# Side-chain replacements in a nanobody against an Aha1-like domain

The target was the Activator of Hsp90 ATPase homologue 1/2-like C-terminal domain-containing protein from Micrococcales.

Target sequence: MSENHVARATVRIPAPAETVWDTLVDPEATWMMGARVSSTYVVGVPITFHGEWEGKPFEDHGEILEVDRPRRLHYTHYSPLSGQPDTPENYHHLTFTFEEHDGSTEVTLEQDGNGSPEEAEHATANWEQVLAALRDAVAPDAEAGSPT

Starting nanobody, numbered sequentially along the chain: DVQLVESGGGLVNPGGSLRLSCAASGRTFSDYIFGWFRQAPGKEREFVVAIDRGGITLDAVSLEGRFTISRDNAKNTVYLQINSLRPEDTAVYYCASGSGEFGFMFPVPSGYLYWGQGTLVTVSS

Predicted starting complex, target first:
Amino acid sequence: MSENHVARATVRIPAPAETVWDTLVDPEATWMMGARVSSTYVVGVPITFHGEWEGKPFEDHGEILEVDRPRRLHYTHYSPLSGQPDTPENYHHLTFTFEEHDGSTEVTLEQDGNGSPEEAEHATANWEQVLAALRDAVAPDAEAGSPT
Amino acid sequence: DVQLVESGGGLVNPGGSLRLSCAASGRTFSDYIFGWFRQAPGKEREFVVAIDRGGITLDAVSLEGRFTISRDNAKNTVYLQINSLRPEDTAVYYCASGSGEFGFMFPVPSGYLYWGQGTLVTVSS
């Protein structure tokens, strides 16, 4: 049973929203915890997350639901390694929003489908790490340790 | 909310075997994936083996298949069978549970929400 506890993580990146977007969707980037993300980013097409751990491949997948560059990206995510059936109720919805202010961009990630408040908090902490990696990929020489 | 308690650690001779247990308390044992990690003195915590809800496992190749995870949903217990023990296997062994939401986090500590306090395995040298 999937309950609607939402994880929400935010980071500020000192770059225009278009630059942040282009870094996020770059097929050569591995800022998402080492996974390679592949999609053509057209509503209705697949998005895949793949890689290898000690010679053993993994591939998660989902579907692109909204693309409003550079403001909003919405897609779903399912992992076969979860051991859950590949049915809609076992997918998470992930929504990135990008709000630009004075040449900097606030990126917010929301993930639904967390089964408890503790799981949502855990997902939030993980996404904060991912968003920090995105910031470092966009602006590697920005003031470290000054998250604003 | 899940609480995990490891047991079965101790002193063993090289070449021996040991079975660790991880008792989970909480209502949704079957809804979680489980993993075993270990931490030797002065080293980072490292992945040993994990098991998904359906019994599919992933093990660290560097451990040469000597570590086997299993789960018994009826007893809310996860096991780690360690064979052909070597002095470099000396470590604190941790049981962990998580939701398994991303495949790439399966062998990574941050993919796991709940952690036991660990059980020490010492292999004499």

All structures and outcomes described here were computed, and none was measured.

## 1. P107Y

Pro107, in the binder's CDR3, rested against target Trp53. Against the target, the P107Y variant was predicted to perform better than the starting design, and it became the template for further replacements.

Tyr107 kept the same partner, and its aromatic ring probably offered the tryptophan a broader surface. Elsewhere, binder Leu58 shifted from target Lys56 to Leu81, binder Phe102 reached target Met33, and binder Phe104 lost target Met32 and Ala35.

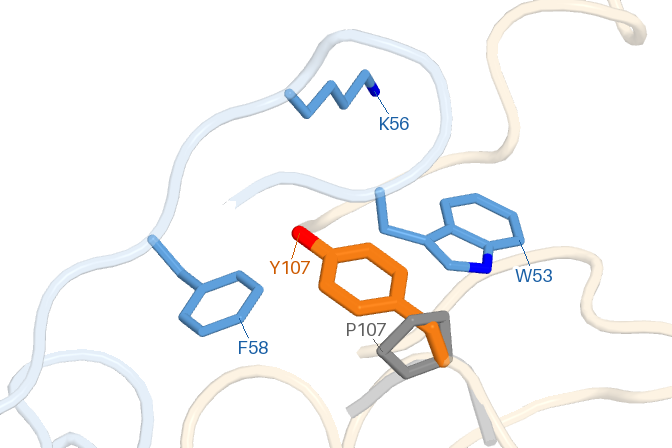
P107Y beside target Trp53, Lys56 and Phe58, with the old side chain gray, the new one orange and target residues blue. The close-ups each come from a single predicted structure, whose polar contacts are dashed; the text goes by what most predictions agree on, which may be fewer bonds.

## 2. Y32K

Binder Tyr32, in CDR1, formed a hydrogen bond with target Glu119. The Y32K variant was predicted to bind the target about as well as the template, which stayed unchanged.

Lys32 made a salt bridge to the same glutamate, while binder Phe102 lost touch with target Met33. The cost of stripping water from the charges may have offset their attraction.

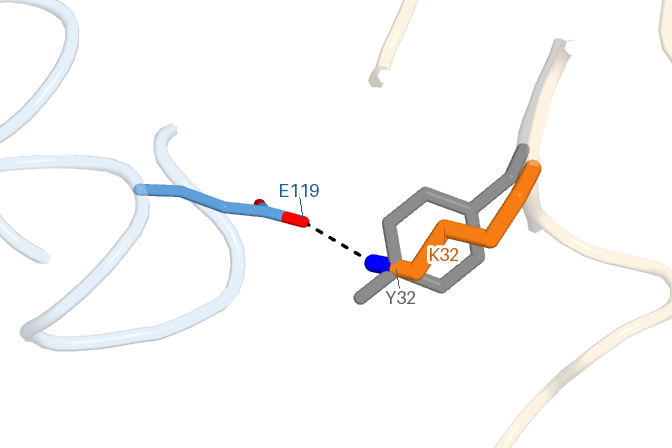
Y32K shown with target Glu119.

## 3. L58I

Binder Leu58, in CDR2, lay against target Leu81. According to the prediction, L58I made the binder no better or worse at holding the target, so leucine was retained.

Ile58 also met target Leu81. The two isomers are equal in size and similarly hydrophobic, and moving the branch point apparently mattered little here.

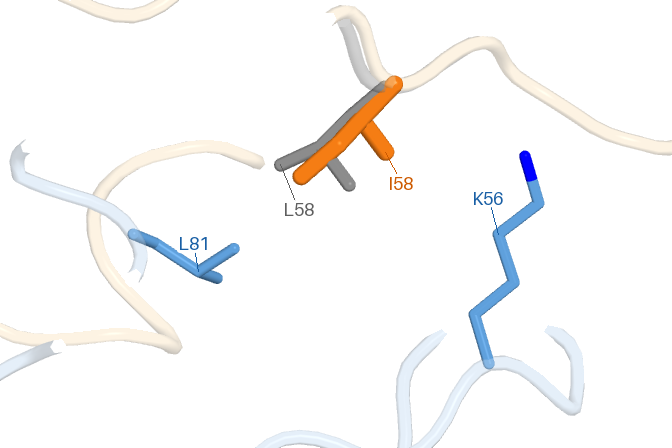
L58I shown with target Lys56 and Leu81.

## 4. D59E

Binder Asp59, in CDR2, held target Lys56 through a salt bridge and a backbone hydrogen bond. In the model, D59E made for a worse binder against the target and was dropped.

Glu59 lost both interactions and only grazed target Trp53. Since the charge was unchanged, the extra methylene probably spoiled the geometry of the pairing with the lysine.

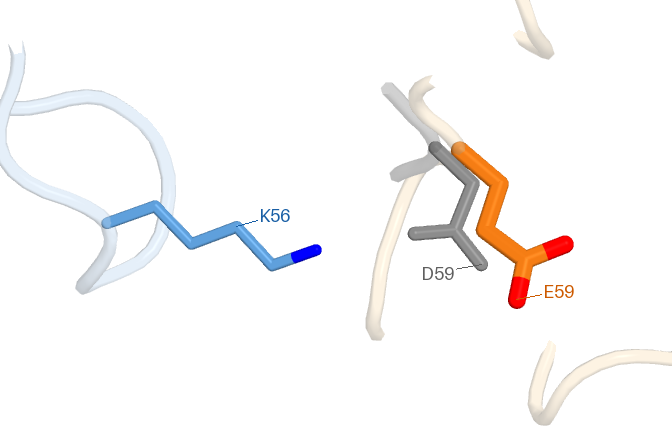
D59E shown with target Lys56.

## 5. E101S+G103A

In the template's CDR3, Glu101 leaned on target His92, hydrogen-bonded to it, and made a backbone hydrogen bond to target His77. Binder Gly103 made a backbone hydrogen bond to target Asp60. The E101S+G103A variant showed improved predicted binding to the target and became the template.

Ser101 preserved the interactions with target His92 but not His77. Ala103 kept the bond to target Asp60 and added contact with Phe58 and Leu81, while binder Phe102 lost target Met33. The new methyl group may have filled a small hydrophobic gap, but neither replacement was tried alone, so the gain belonged to the pair.

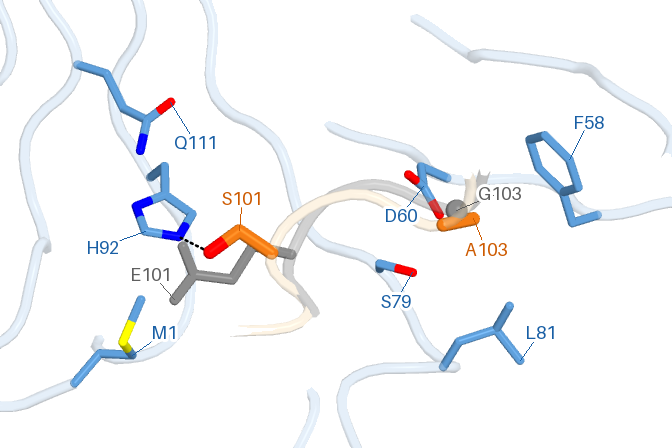
E101S+G103A among target residues including Phe58, Asp60, Leu81, His92 and Gln111.

## 6. D52G

Binder Asp52, in CDR2, sat against target Ser82 and Gly83. The D52G variant was predicted to perform worse against the target than the template and was set aside.

Gly52 made only a glancing contact with target Leu81, and binder Tyr112 lost its backbone hydrogen bond to target His122. Removing the side chain likely left this edge of the interface unsupported, and glycine may also have loosened the loop.

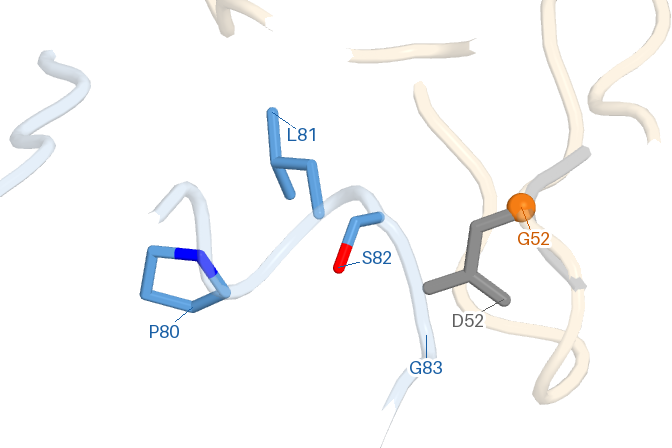
D52G shown with target Pro80, Leu81, Ser82 and Gly83.

## 7. I33F+Y112R

Binder Ile33, in CDR1, lightly brushed target Ser82, and binder Tyr112, in CDR3, made a backbone hydrogen bond to target His122. The I33F+Y112R variant was predicted to bind the target far worse, and the template was kept.

The variant could not be placed reliably on the target, so there were no new contacts to explain the result. A bulky ring at 33 or a new charge at 112 might have disturbed the binding loops, but their effects could not be separated.

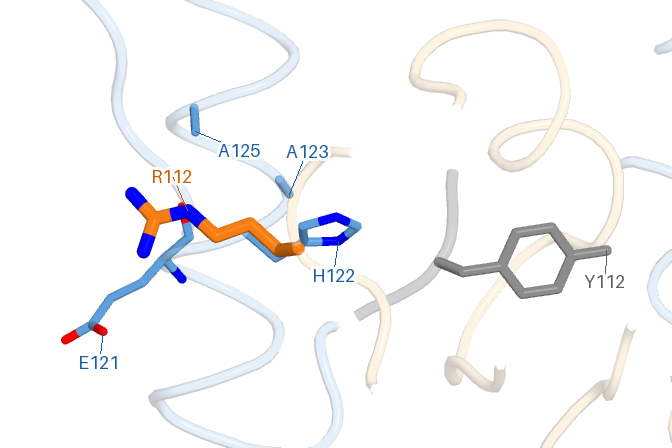
Y112R near target Glu121, His122, Ala123 and Ala125, with the variant laid onto the template's pose.

## 8. F102G

Binder Phe102, in CDR3, nestled among target His77, Leu94, Gln111 and Trp127. According to the prediction, F102G made the binder far worse at holding the target, and it was discarded.

Gly102 merely skimmed target Asp60, His77 and Ser79. Binder Ser101 stopped resting on target His92, although binder Ala103 gained a backbone hydrogen bond to target Ser79. Losing the ring presumably emptied a largely hydrophobic pocket, a cost the new bond could not repay.

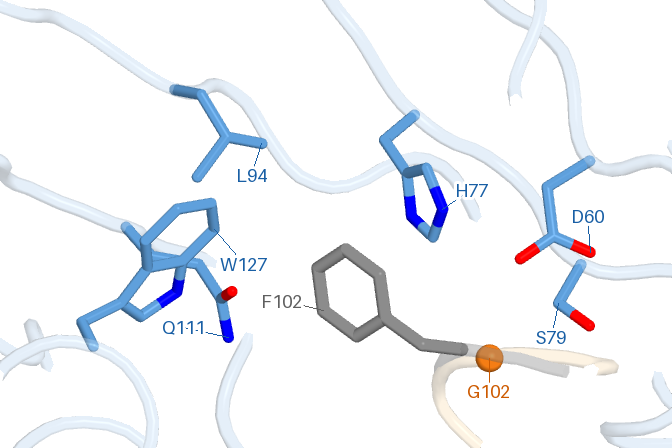
F102G shown with target Asp60, His77, Ser79, Leu94, Gln111 and Trp127.

## 9. V108P+Y114R

In the binder's CDR3, Val108 had no consistent contact with the target, and Tyr114 only just reached target Glu118. V108P+Y114R made for a far worse binder in the prediction and was not carried forward.

Pro108 likewise found no lasting partner, Arg114 formed a salt bridge with target Glu118, and binder Leu58 gained contact with target Trp53. These added contacts did not explain the decline. Proline may have strained the loop, or Tyr114 may have supported its shape, but neither replacement was isolated.

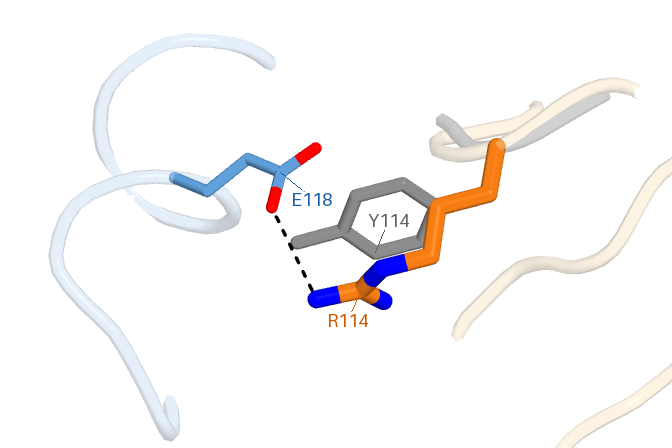
Y114R shown with target Glu118.

## 10. D59F

Binder Asp59 still made its salt bridge and backbone hydrogen bond to target Lys56. The D59F variant showed reduced binding to the target in the model, so aspartate stayed.

Phe59 had only marginal contact with the lysine and no charge to pair with it. Together with D59E, this suggested that the position needed both a negative charge and the short reach of aspartate.

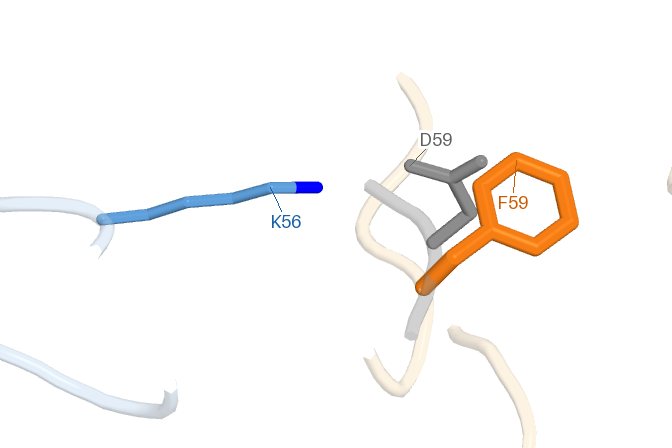
D59F shown with target Lys56.

## 11. F106S

Binder Phe106, in CDR3, lay against target Leu81. Against the target, the F106S variant was computed to perform on par with the template, which was retained.

Ser106 had no persistent target contact, but a hydrogen bond appeared between the backbones of binder Gly100 and target Ser82. Either the ring had contributed little, or the new bond made up for its loss.

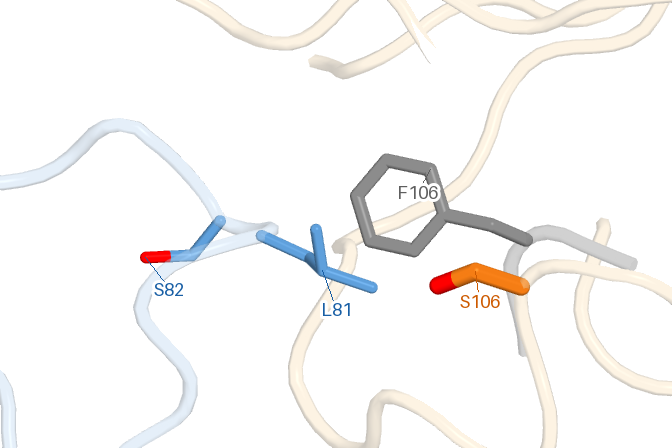
F106S shown with target Leu81 and Ser82.

## 12. F106Q

Binder Phe106, still resting on target Leu81, was next replaced with glutamine. The F106Q variant was predicted to bind the target about as well, and the template did not change.

Gln106 stayed against target Leu81 and hydrogen-bonded to its backbone. With serine and glutamine both tolerated, this position did not appear to need an aromatic or hydrophobic side chain.

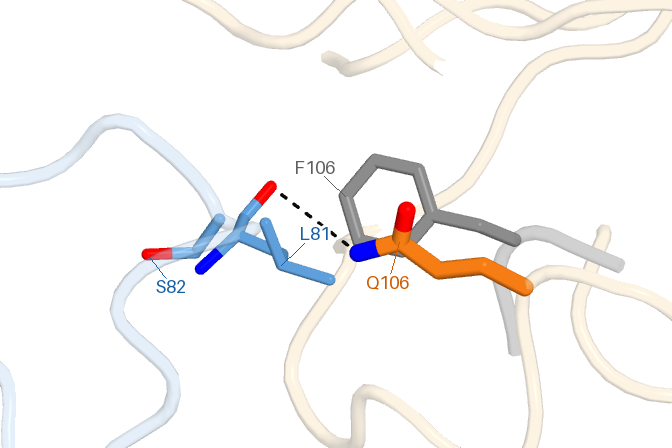
F106Q shown with target Leu81 and Ser82.

## 13. A103V

Binder Ala103 touched target Phe58 and Leu81 and made a backbone hydrogen bond to target Asp60. According to the prediction, A103V left the binder far worse at holding the target, and alanine was kept.

No dependable binding arrangement emerged, so the contacts of Val103 could not be read. A plausible reason was that the branched side chain was too wide for a space that had accepted a methyl group.

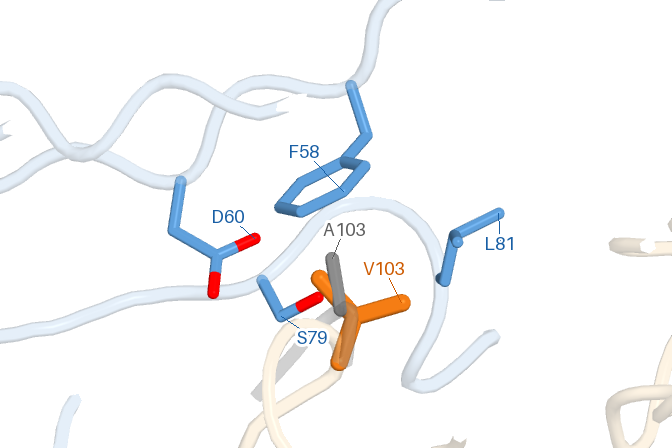
A103V shown with target Phe58, Asp60, Ser79 and Leu81.

## 14. F102H

Binder Phe102 occupied the site lined by target His77, Leu94, Gln111 and Trp127. Against the target, F102H made for a worse predicted binder and was not adopted.

His102 kept contact only with target His77, and binder Ser101 lost its hydrogen bond to target His92. The smaller, more polar ring probably filled the pocket incompletely, which fitted a decline milder than the one seen with glycine.

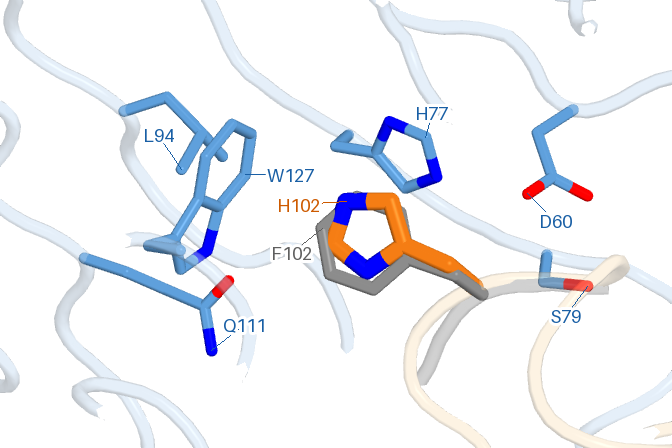
F102H shown with target Asp60, His77, Ser79, Leu94, Gln111 and Trp127.

## 15. L58Y

Binder Leu58 rested on target Leu81. The L58Y variant showed improved computed binding to the target and became the template.

Tyr58 met the same leucine. The backbones of binder Gly100 and target Ser82 formed a hydrogen bond, while binder Val61 no longer leaned on target Glu54. The broad ring may have covered target Leu81 better than leucine or isoleucine did. The backbone bond was a less convincing explanation on its own, since it had also appeared with F106S without a net gain.

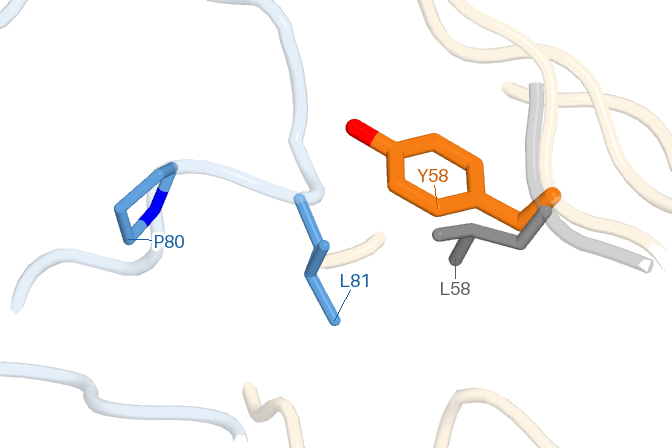
L58Y shown with target Pro80 and Leu81.

## 16. A103R

Binder Ala103 still sat against target Phe58 and Leu81, with its backbone hydrogen bond to target Asp60. The A103R variant was predicted to perform far worse against the target than the template and was dropped.

Arg103 touched both hydrophobic residues but lost the hydrogen bond. Binder Ile33, Asp52 and Ala60 also came away from target Ser82, Gly83 and Trp53, respectively. As with valine, crowding was the likely cause, and here it seemed to lever neighbouring parts of the interface apart.

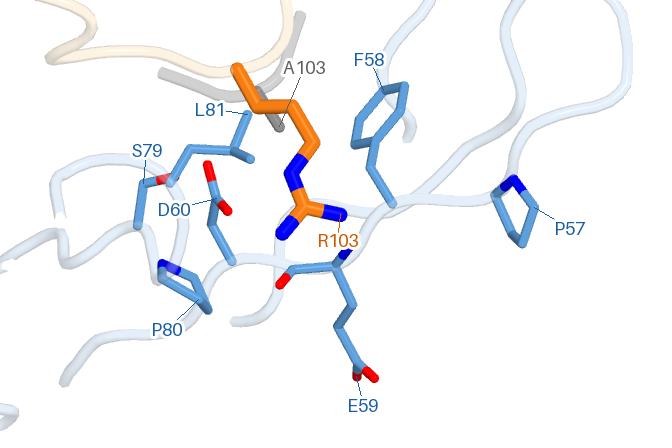
A103R among target residues including Phe58, Asp60, Ser79 and Leu81.

## The final design and what the target favors

The best design carried L58Y+E101S+G103A+P107Y. It was predicted to bind far better than the starting nanobody, and its interface was modelled with confidence.

Final sequence: DVQLVESGGGLVNPGGSLRLSCAASGRTFSDYIFGWFRQAPGKEREFVVAIDRGGITYDAVSLEGRFTISRDNAKNTVYLQINSLRPEDTAVYYCASGSGSFAFMFYVPSGYLYWGQGTLVTVSS

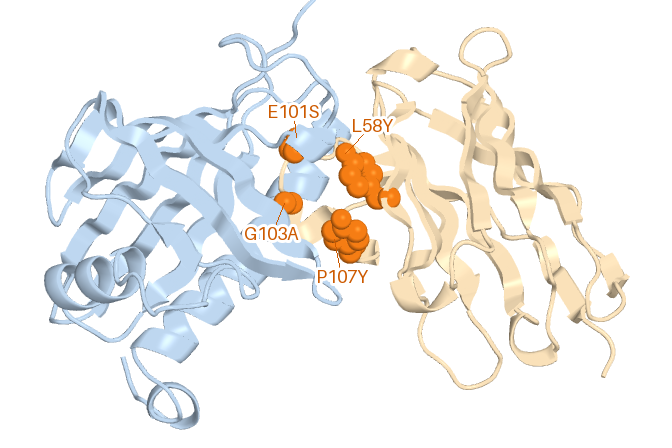
The whole final complex, with the target pale blue, the binder pale orange and the side chains that differ from the start as orange spheres.

In the predictions, CDR3 carried much of the interface. They favored a large hydrophobic ring at binder position 102, set among target His77, His92, Leu94, Gln111 and Trp127. Its preferred neighbours, which improved the design as a pair, were serine at 101 against target His92 and alanine at 103 against target Phe58 and Leu81. Tyrosine was favored at binder 107 against target Trp53, and at binder 58 against target Leu81.

In CDR2, the predictions also favored keeping Asp59 paired with target Lys56 and Asp52 beside target Gly83. Binder positions 32 and 106 were more permissive, accepting lysine at the former and serine or glutamine at the latter without clear gain or loss.

The changes to avoid, according to the predictions, were shrinking binder Phe102 or making it polar, enlarging Ala103, lengthening Asp59 or removing its charge, and stripping the side chain from Asp52. The pairs I33F+Y112R and V108P+Y114R were also strongly disfavored, the latter despite a new salt bridge.